The target is an SMP-30/Gluconolactonase/LRE-like region domain-containing protein from a bioreactor metagenome.

Target sequence, possibly a single domain: MATKEGVKVLDITKSDLPTLATIRHQDAPGAAKNLAVDAYGKVWASFPQKGLVEINPVNLTATAVVTVPVDGMDGYICADGTGERILSYNTTYNAQWQPEVAKIHAVTVSTKDVKVLYSGTYFYGVGASPNTKNIYTAEVSFSSNSILKVLNPDGSLKKSETAGVGTSRYLFF

Starting minibinder: MTPEEKREEIVELLDELGSSAVINESESGPLLFEVPSEDLSPESKRLIRRLVELARELVAAGAPPGFQASRRR

Here is the predicted structure of the unmutated complex.
Amino acid sequence: MATKEGVKVLDITKSDLPTLATIRHQDAPGAAKNLAVDAYGKVWASFPQKGLVEINPVNLTATAVVTVPVDGMDGYICADGTGERILSYNTTYNAQWQPEVAKIHAVTVSTKDVKVLYSGTYFYGVGASPNTKNIYTAEVSFSSNSILKVLNPDGSLKKSETAGVGTSRYLFF
Amino acid sequence: MTPEEKREEIVELLDELGSSAVINESESGPLLFEVPSEDLSPESKRLIRRLVELARELVAAGAPPGFQASRRR
Repeated sequence: MATKEGVKVLDITKSDLPTLATIRHQDAPGAAKNLAVDAYGKVWASFPQKGLVEINPVNLTATAVVTVPVDGMDGYICADGTGERILSYNTTYNAQWQPEVAKIHAVTVSTKDVKVLYSGTYFYGVGASPNTKNIYTAEVSFSSNSILKVLNPDGSLKKSETAGVGTSRYLFF
Repeated sequence: MTPEEKREEIVELLDELGSSAVINESESGPLLFEVPSEDLSPESKRLIRRLVELARELVAAGAPPGFQASRRR
């Protein structure tokens, strides 16, 4: 239990990578699934049973908990192109375990406000370009190719393109 | 190596680790790195050390000290 909770912080100045801290919040149970960094240097961690935890990387404390859906399997999150928002996605399923509704959420880091940015049926991944600020996701189907969705920063659809099955995650530096 | 080549190797390392990471190189402390909650194998530790080396080189060349990277599928 204790080794599978929170966010581990490693001391990378030492070759054996000892655990320097484990950051938890009582309102966000379980192990973190994914991480992101906002424009202010705060670390954000996803906890599928609750949402997001904001972490101060200087004093290694959890400073906020935001209730927002995150994907239960991979908990993937990322900063938007400005770093002012943290993006998540989730898919809900019907009683027959078929995708029913999927949403991309945005959490504004300064206010902690949560907004539904875009809705579809089944998403896999989310990314954002730091140059254009556009947002990318794949709308996935079991019976056909994925559709790459490119969104404007406000979440409105900019364009769609057919993509191959198993579209990779999006990485921007 | 070019900065672009270093970024690609970081992506490959994260893909092999099957993990997500934040590398924080700040004046206030050492790089902050999240790993899976499981104990790290010696091989995973070697991959993390290589990843940290590349990330610190990128930060020294002007990259933001905290950047997100995820594995490919």

All structures and binding changes here are computed predictions, not experimental observations.

Q: What does Leu40Phe, in a binder loop, do?

A: Predicted binding is essentially unchanged. Leucine only grazes target Leu10, and the larger ring finds no lasting contact. The binder shifts, gaining hydrogen bonds to the backbone of target Leu35 and Gly41 but losing those to Asn34 and Asp16, changes that may cancel. The starting design stays.

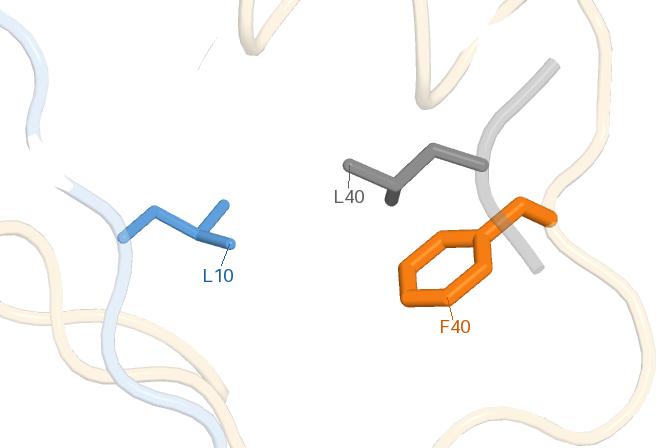
Leu40Phe near target Leu10, with the old side chain gray, the new one orange and target residues blue. In every panel, a dashed line is a polar contact in that particular model; some don't hold up in repeat predictions, and the text doesn't count them.

Q: How does Gln68Ile, in the binder's third strand, fare?

A: It ranks about the same and is not kept. Glutamine rests against target Ala36 and hydrogen-bonds to the Ile77 backbone. Isoleucine's side chain cannot make that bond, but it touches both Ala36 and Val37, so nonpolar packing may compensate.

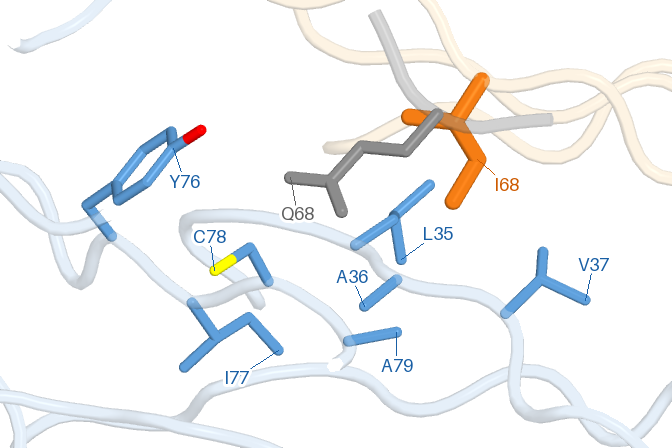
Gln68Ile with target Ala36, Val37 and Ile77.

Q: What about Phe33Tyr, in the binder's second strand?

A: The edit is predicted to be harmless, with no real benefit. Phenylalanine brushes target Lys8 and Val9, whereas tyrosine settles against Val7, Val9, Val43 and Leu60. Placing a hydroxyl among these nonpolar residues may offset the added packing. Phe33 stays.

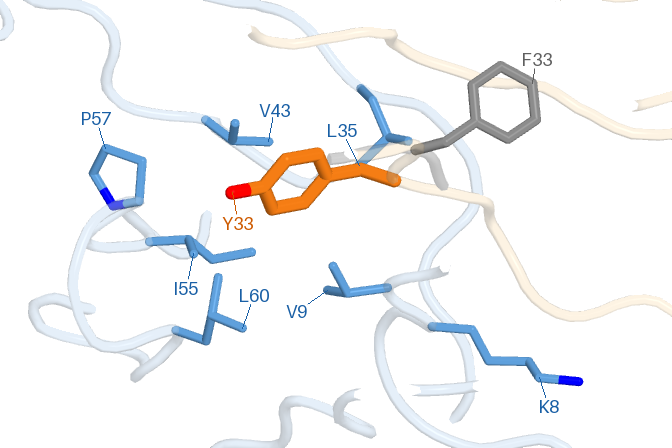
Phe33Tyr with target Lys8, Val9, Val43 and Leu60.

Q: What happens with Gln68Arg?

A: It comes out roughly level in the prediction and is set aside. The long, charged side chain gives up glutamine's contacts with target Ala36 and Ile77 and only skims Val37, suggesting that those contacts are dispensable in this design.

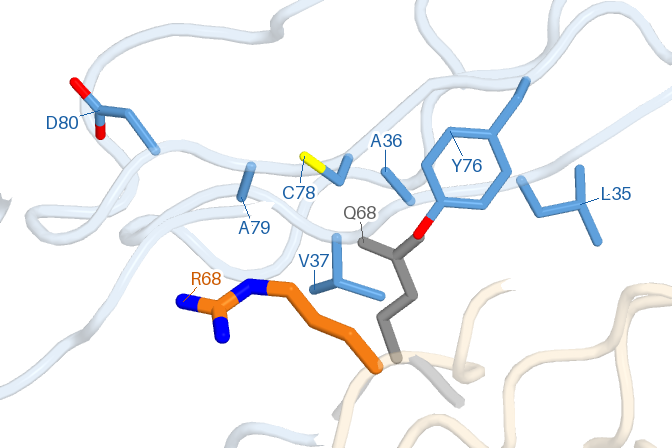
Gln68Arg with target Ala36, Val37 and Tyr76.

Q: How does Phe33Pro compare?

A: It ranks worse and is dropped. Phenylalanine had only light contact with target Lys8 and Val9, yet with proline the binder cannot be placed reliably. Proline lacks a backbone NH and restricts the chain's shape, so it probably disrupts the second strand.

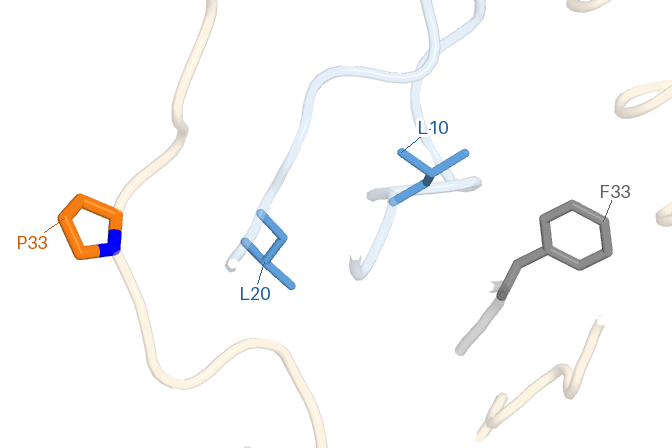
Phe33Pro, overlaid on the earlier design's pose, with target Leu10 and Leu20.

Q: What does Leu31Met, on the same binder strand, change?

A: The modelled interaction gets much stronger, making this the best design so far. Leucine hardly reaches target Leu10 and Ile12, while methionine nestles against Val9, Leu20 and Leu60. Its longer, unbranched side chain seems able to enter a hydrophobic patch that leucine misses.

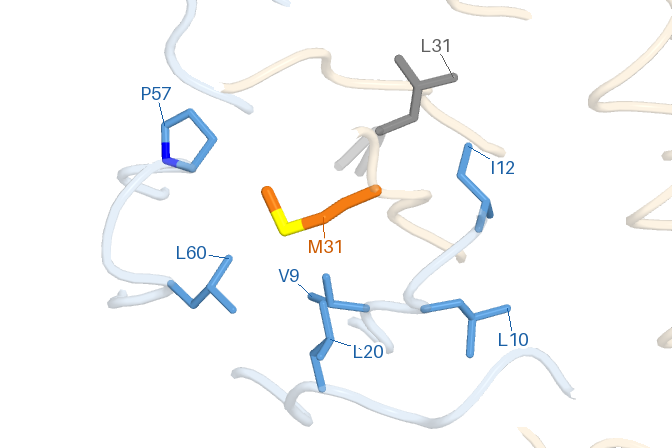
Leu31Met with target Val9, Leu20 and Leu60.

Q: With Met31 in place, what does Ala21Gly do in the binder's first strand?

A: Predicted binding is sharply reduced, so Ala21 stays. Alanine makes only glancing contact with target Leu35, but the glycine variant has no dependable binding arrangement. Glycine's flexibility may loosen the strand that presents binder Ser20 and Val22 to the target.

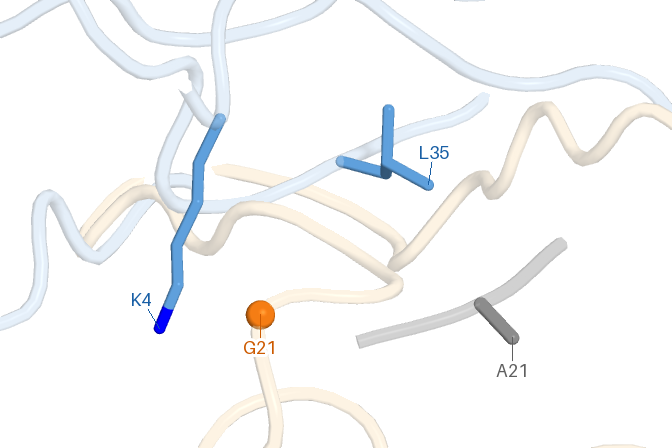
Ala21Gly, overlaid on the earlier design's pose, with target Lys4 and Leu35.

Q: What comes of Pro30Ala, in the loop before the binder's second strand?

A: It falls behind in the prediction and is not kept. Alanine preserves the backbone hydrogen bond and packing with target Ile12 but loses proline's contact with Thr13. The ring probably supplies both contact surface and rigidity at the entrance to the strand.

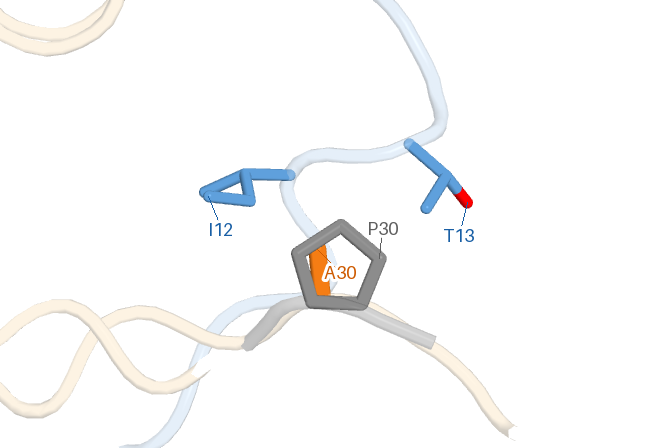
Pro30Ala with target Ile12 and Thr13.

Q: How does Leu32Gln, in the binder's second strand, turn out?

A: It is predicted to be very harmful and is discarded. The backbone hydrogen bond to target Leu10 survives, but leucine's packing against Leu10 and Ile12 disappears, and binder Met31 loses touch with target Leu60. A polar amide appears poorly suited to this nonpolar surface.

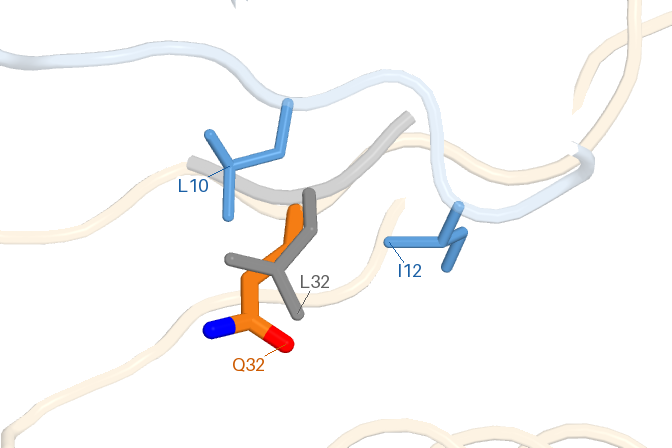
Leu32Gln with target Leu10 and Ile12.

Q: And Glu34Leu, further along that strand?

A: It ranks far better and joins Met31 in the best design so far. Both residues make the same backbone hydrogen bond with target Lys8, so direct contacts do not explain the gain. Elsewhere, binder Arg49 gains packing against target Ser15, and binder Phe67 leaves target Phe173. Leucine may suit the strand's surroundings better than a charged group does.

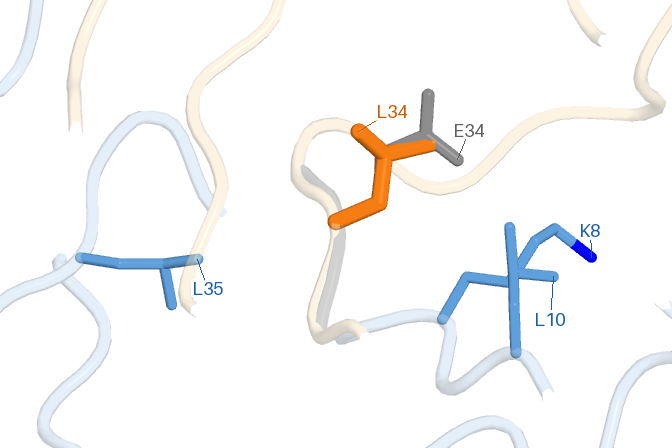
Glu34Leu with target Lys8, Leu10 and Leu35.

Q: What is the effect of Ser20Ala, in the binder's first strand?

A: The modelled interaction holds about steady, and Ser20 is retained. Alanine still lies against target Asn34 but lacks the hydroxyl for serine's hydrogen bond to it. That bond apparently adds little, perhaps because water can replace it.

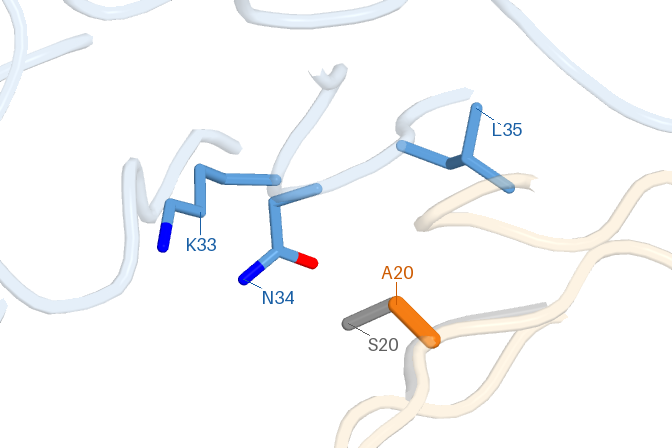
Ser20Ala with target Lys33, Asn34 and Leu35.

Q: Where does Leu32Val rank?

A: It comes out ahead in the prediction and becomes the best design so far. Valine keeps the backbone bond to target Leu10 and the packing against Ile12. Meanwhile, binder Val22 reaches target Val43 and binder Ser28 meets target Pro57 and Val58, though binder Gln68 loses target Val37. Unlike glutamine, valine is nonpolar, and its preference for strands may help seat this segment.

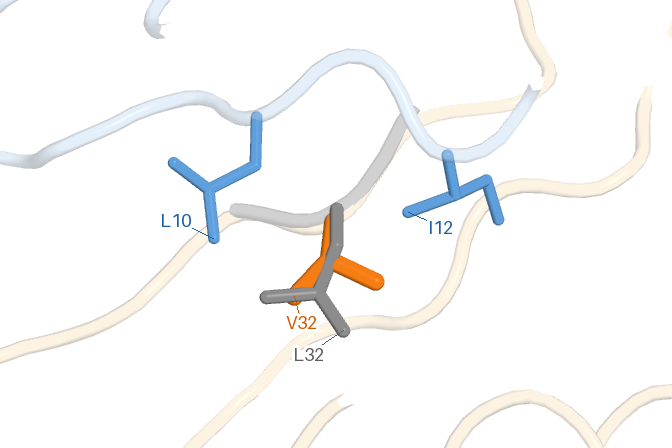
Leu32Val with target Leu10 and Ile12.

Q: With Val32 carried forward, what does Leu34Ile do?

A: Predicted binding is reduced, so Leu34 stays. The backbone bond to target Lys8 persists, but binder Ser28 loses target Pro57, and binder Gln68 loses target Ile77 and Cys78. Isoleucine is also nonpolar but branches closer to the backbone, which suggests that shape matters here.

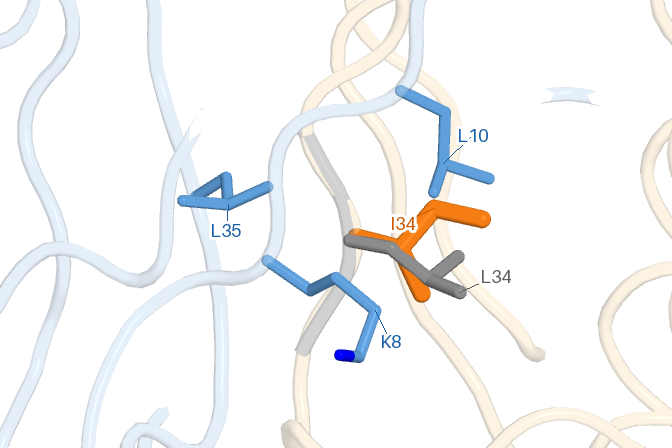
Leu34Ile with target Lys8, Leu10 and Leu35.

Q: What does the trial of Met31Trp show?

A: The modelled interaction gets weaker, and Met31 is kept. Tryptophan contacts the same target residues, Val9, Leu20 and Leu60, and adds a hydrogen bond to the Pro57 backbone. However, binder Ser28 parts from that proline, and binder Gln68 loses its bonds to the backbone of target Leu35 and Ile77. The bulky ring may fit only by displacing other parts of the binder.

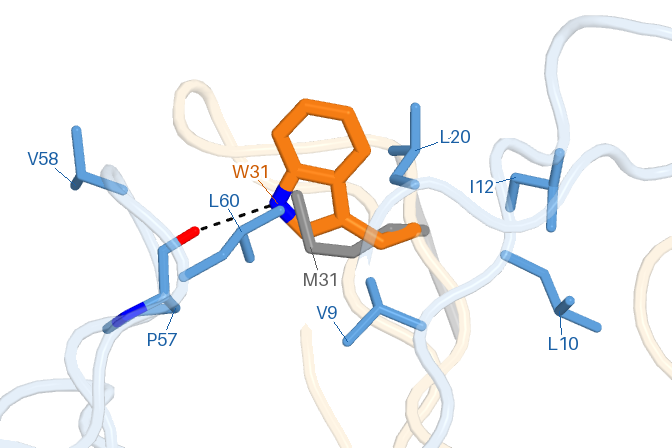
Met31Trp with target Val9, Leu20, Pro57 and Leu60.

Q: How does the design respond to Ser28Tyr, in the loop between the binder's first and second strands?

A: It ranks far worse, and the edit is dropped. Serine sits against target Pro57 and Val58, while tyrosine keeps only Val58. Binder Gln68 also loses target Ile77 and Cys78. This loop may lie too close to the target to accommodate a large ring.

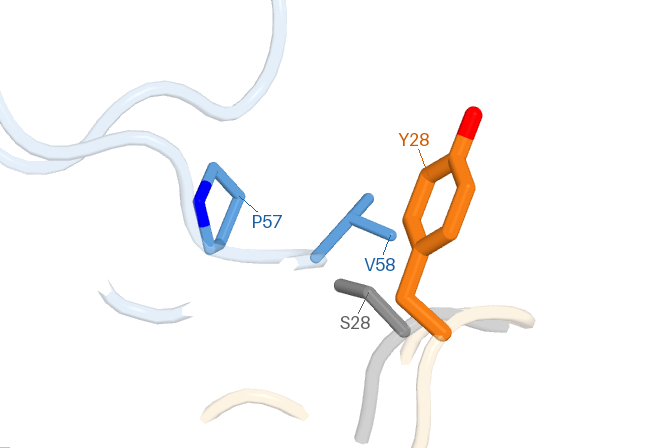
Ser28Tyr with target Pro57 and Val58.

Q: What about Ser37Trp, in the loop after the binder's second strand?

A: It comes out far behind in the prediction, so Ser37 stays. Serine tucks against target Lys4, whereas the tryptophan variant yields no trustworthy placement. Crowding is a plausible cause, but there are no reliable contacts to confirm it.

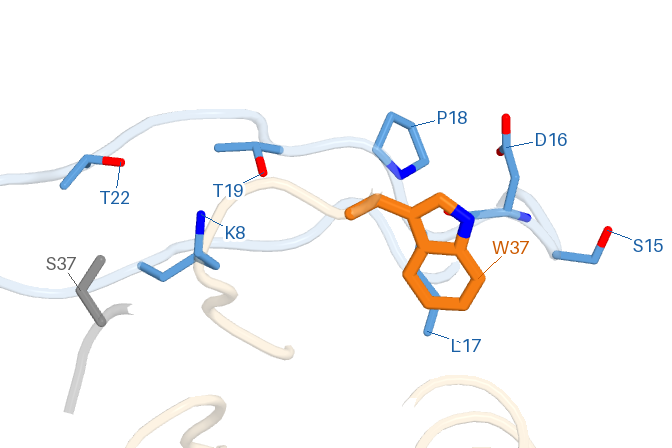
Ser37Trp, overlaid on the earlier design's pose, with target Lys8, Asp16 and Leu17.

Q: What happens when Leu34Glu restores the binder's original glutamate?

A: Predicted binding is greatly reduced, and Leu34 remains. The backbone bond to target Lys8 holds, but glutamate forms no salt bridge with it. Binder Val35 and Leu40 lose their packing against target Val7 and Lys8, respectively, although contacts with target Phe173 return. Position 34 may act indirectly, by influencing how neighbouring residues sit.

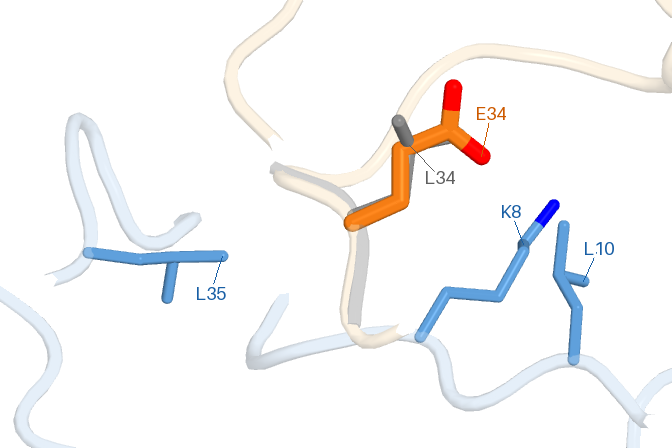
Leu34Glu with target Lys8, Leu10 and Leu35.

The best design overall carries Leu31Met/Leu32Val/Glu34Leu. It ranks far better than the start, and its interface is predicted with confidence.

Final sequence: MTPEEKREEIVELLDELGSSAVINESESGPMVFLVPSEDLSPESKRLIRRLVELARELVAAGAPPGFQASRRR

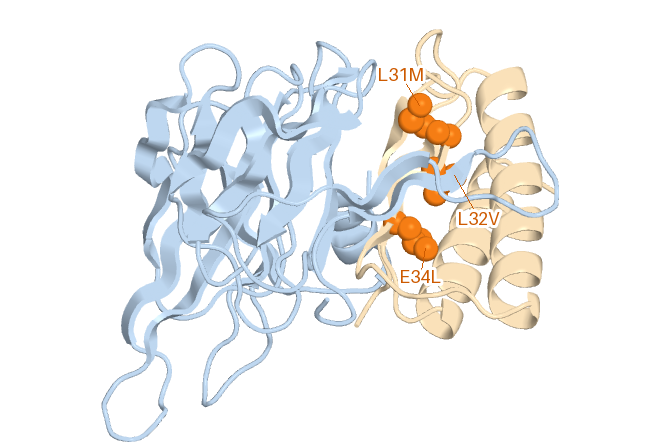
The whole final complex, with the target pale blue, the binder pale orange and the Leu31Met/Leu32Val/Glu34Leu side chains as orange spheres.

Against this target, the predictions favor a binder strand that pairs with the backbone of target Lys8 and Leu10 and carries well-fitted nonpolar side chains. On the binder, that means flexible methionine at 31 for the target's Val9, Leu20 and Leu60 patch, valine at 32 against target Ile12, and leucine at 34. Binder Phe33 and Val35 extend the packing around target Val7, while the binder's second helix covers target Ile12 and Leu17.

Around that strand, the predictions favor keeping binder Pro30, Ala21 and the small serines at 28 and 37. Positions 20 and 68 tolerate the edits tried. The changes to avoid are proline at 33, glycine at 21, polar glutamine at 32, glutamate or isoleucine at 34, and bulky aromatic rings at 28, 31 or 37.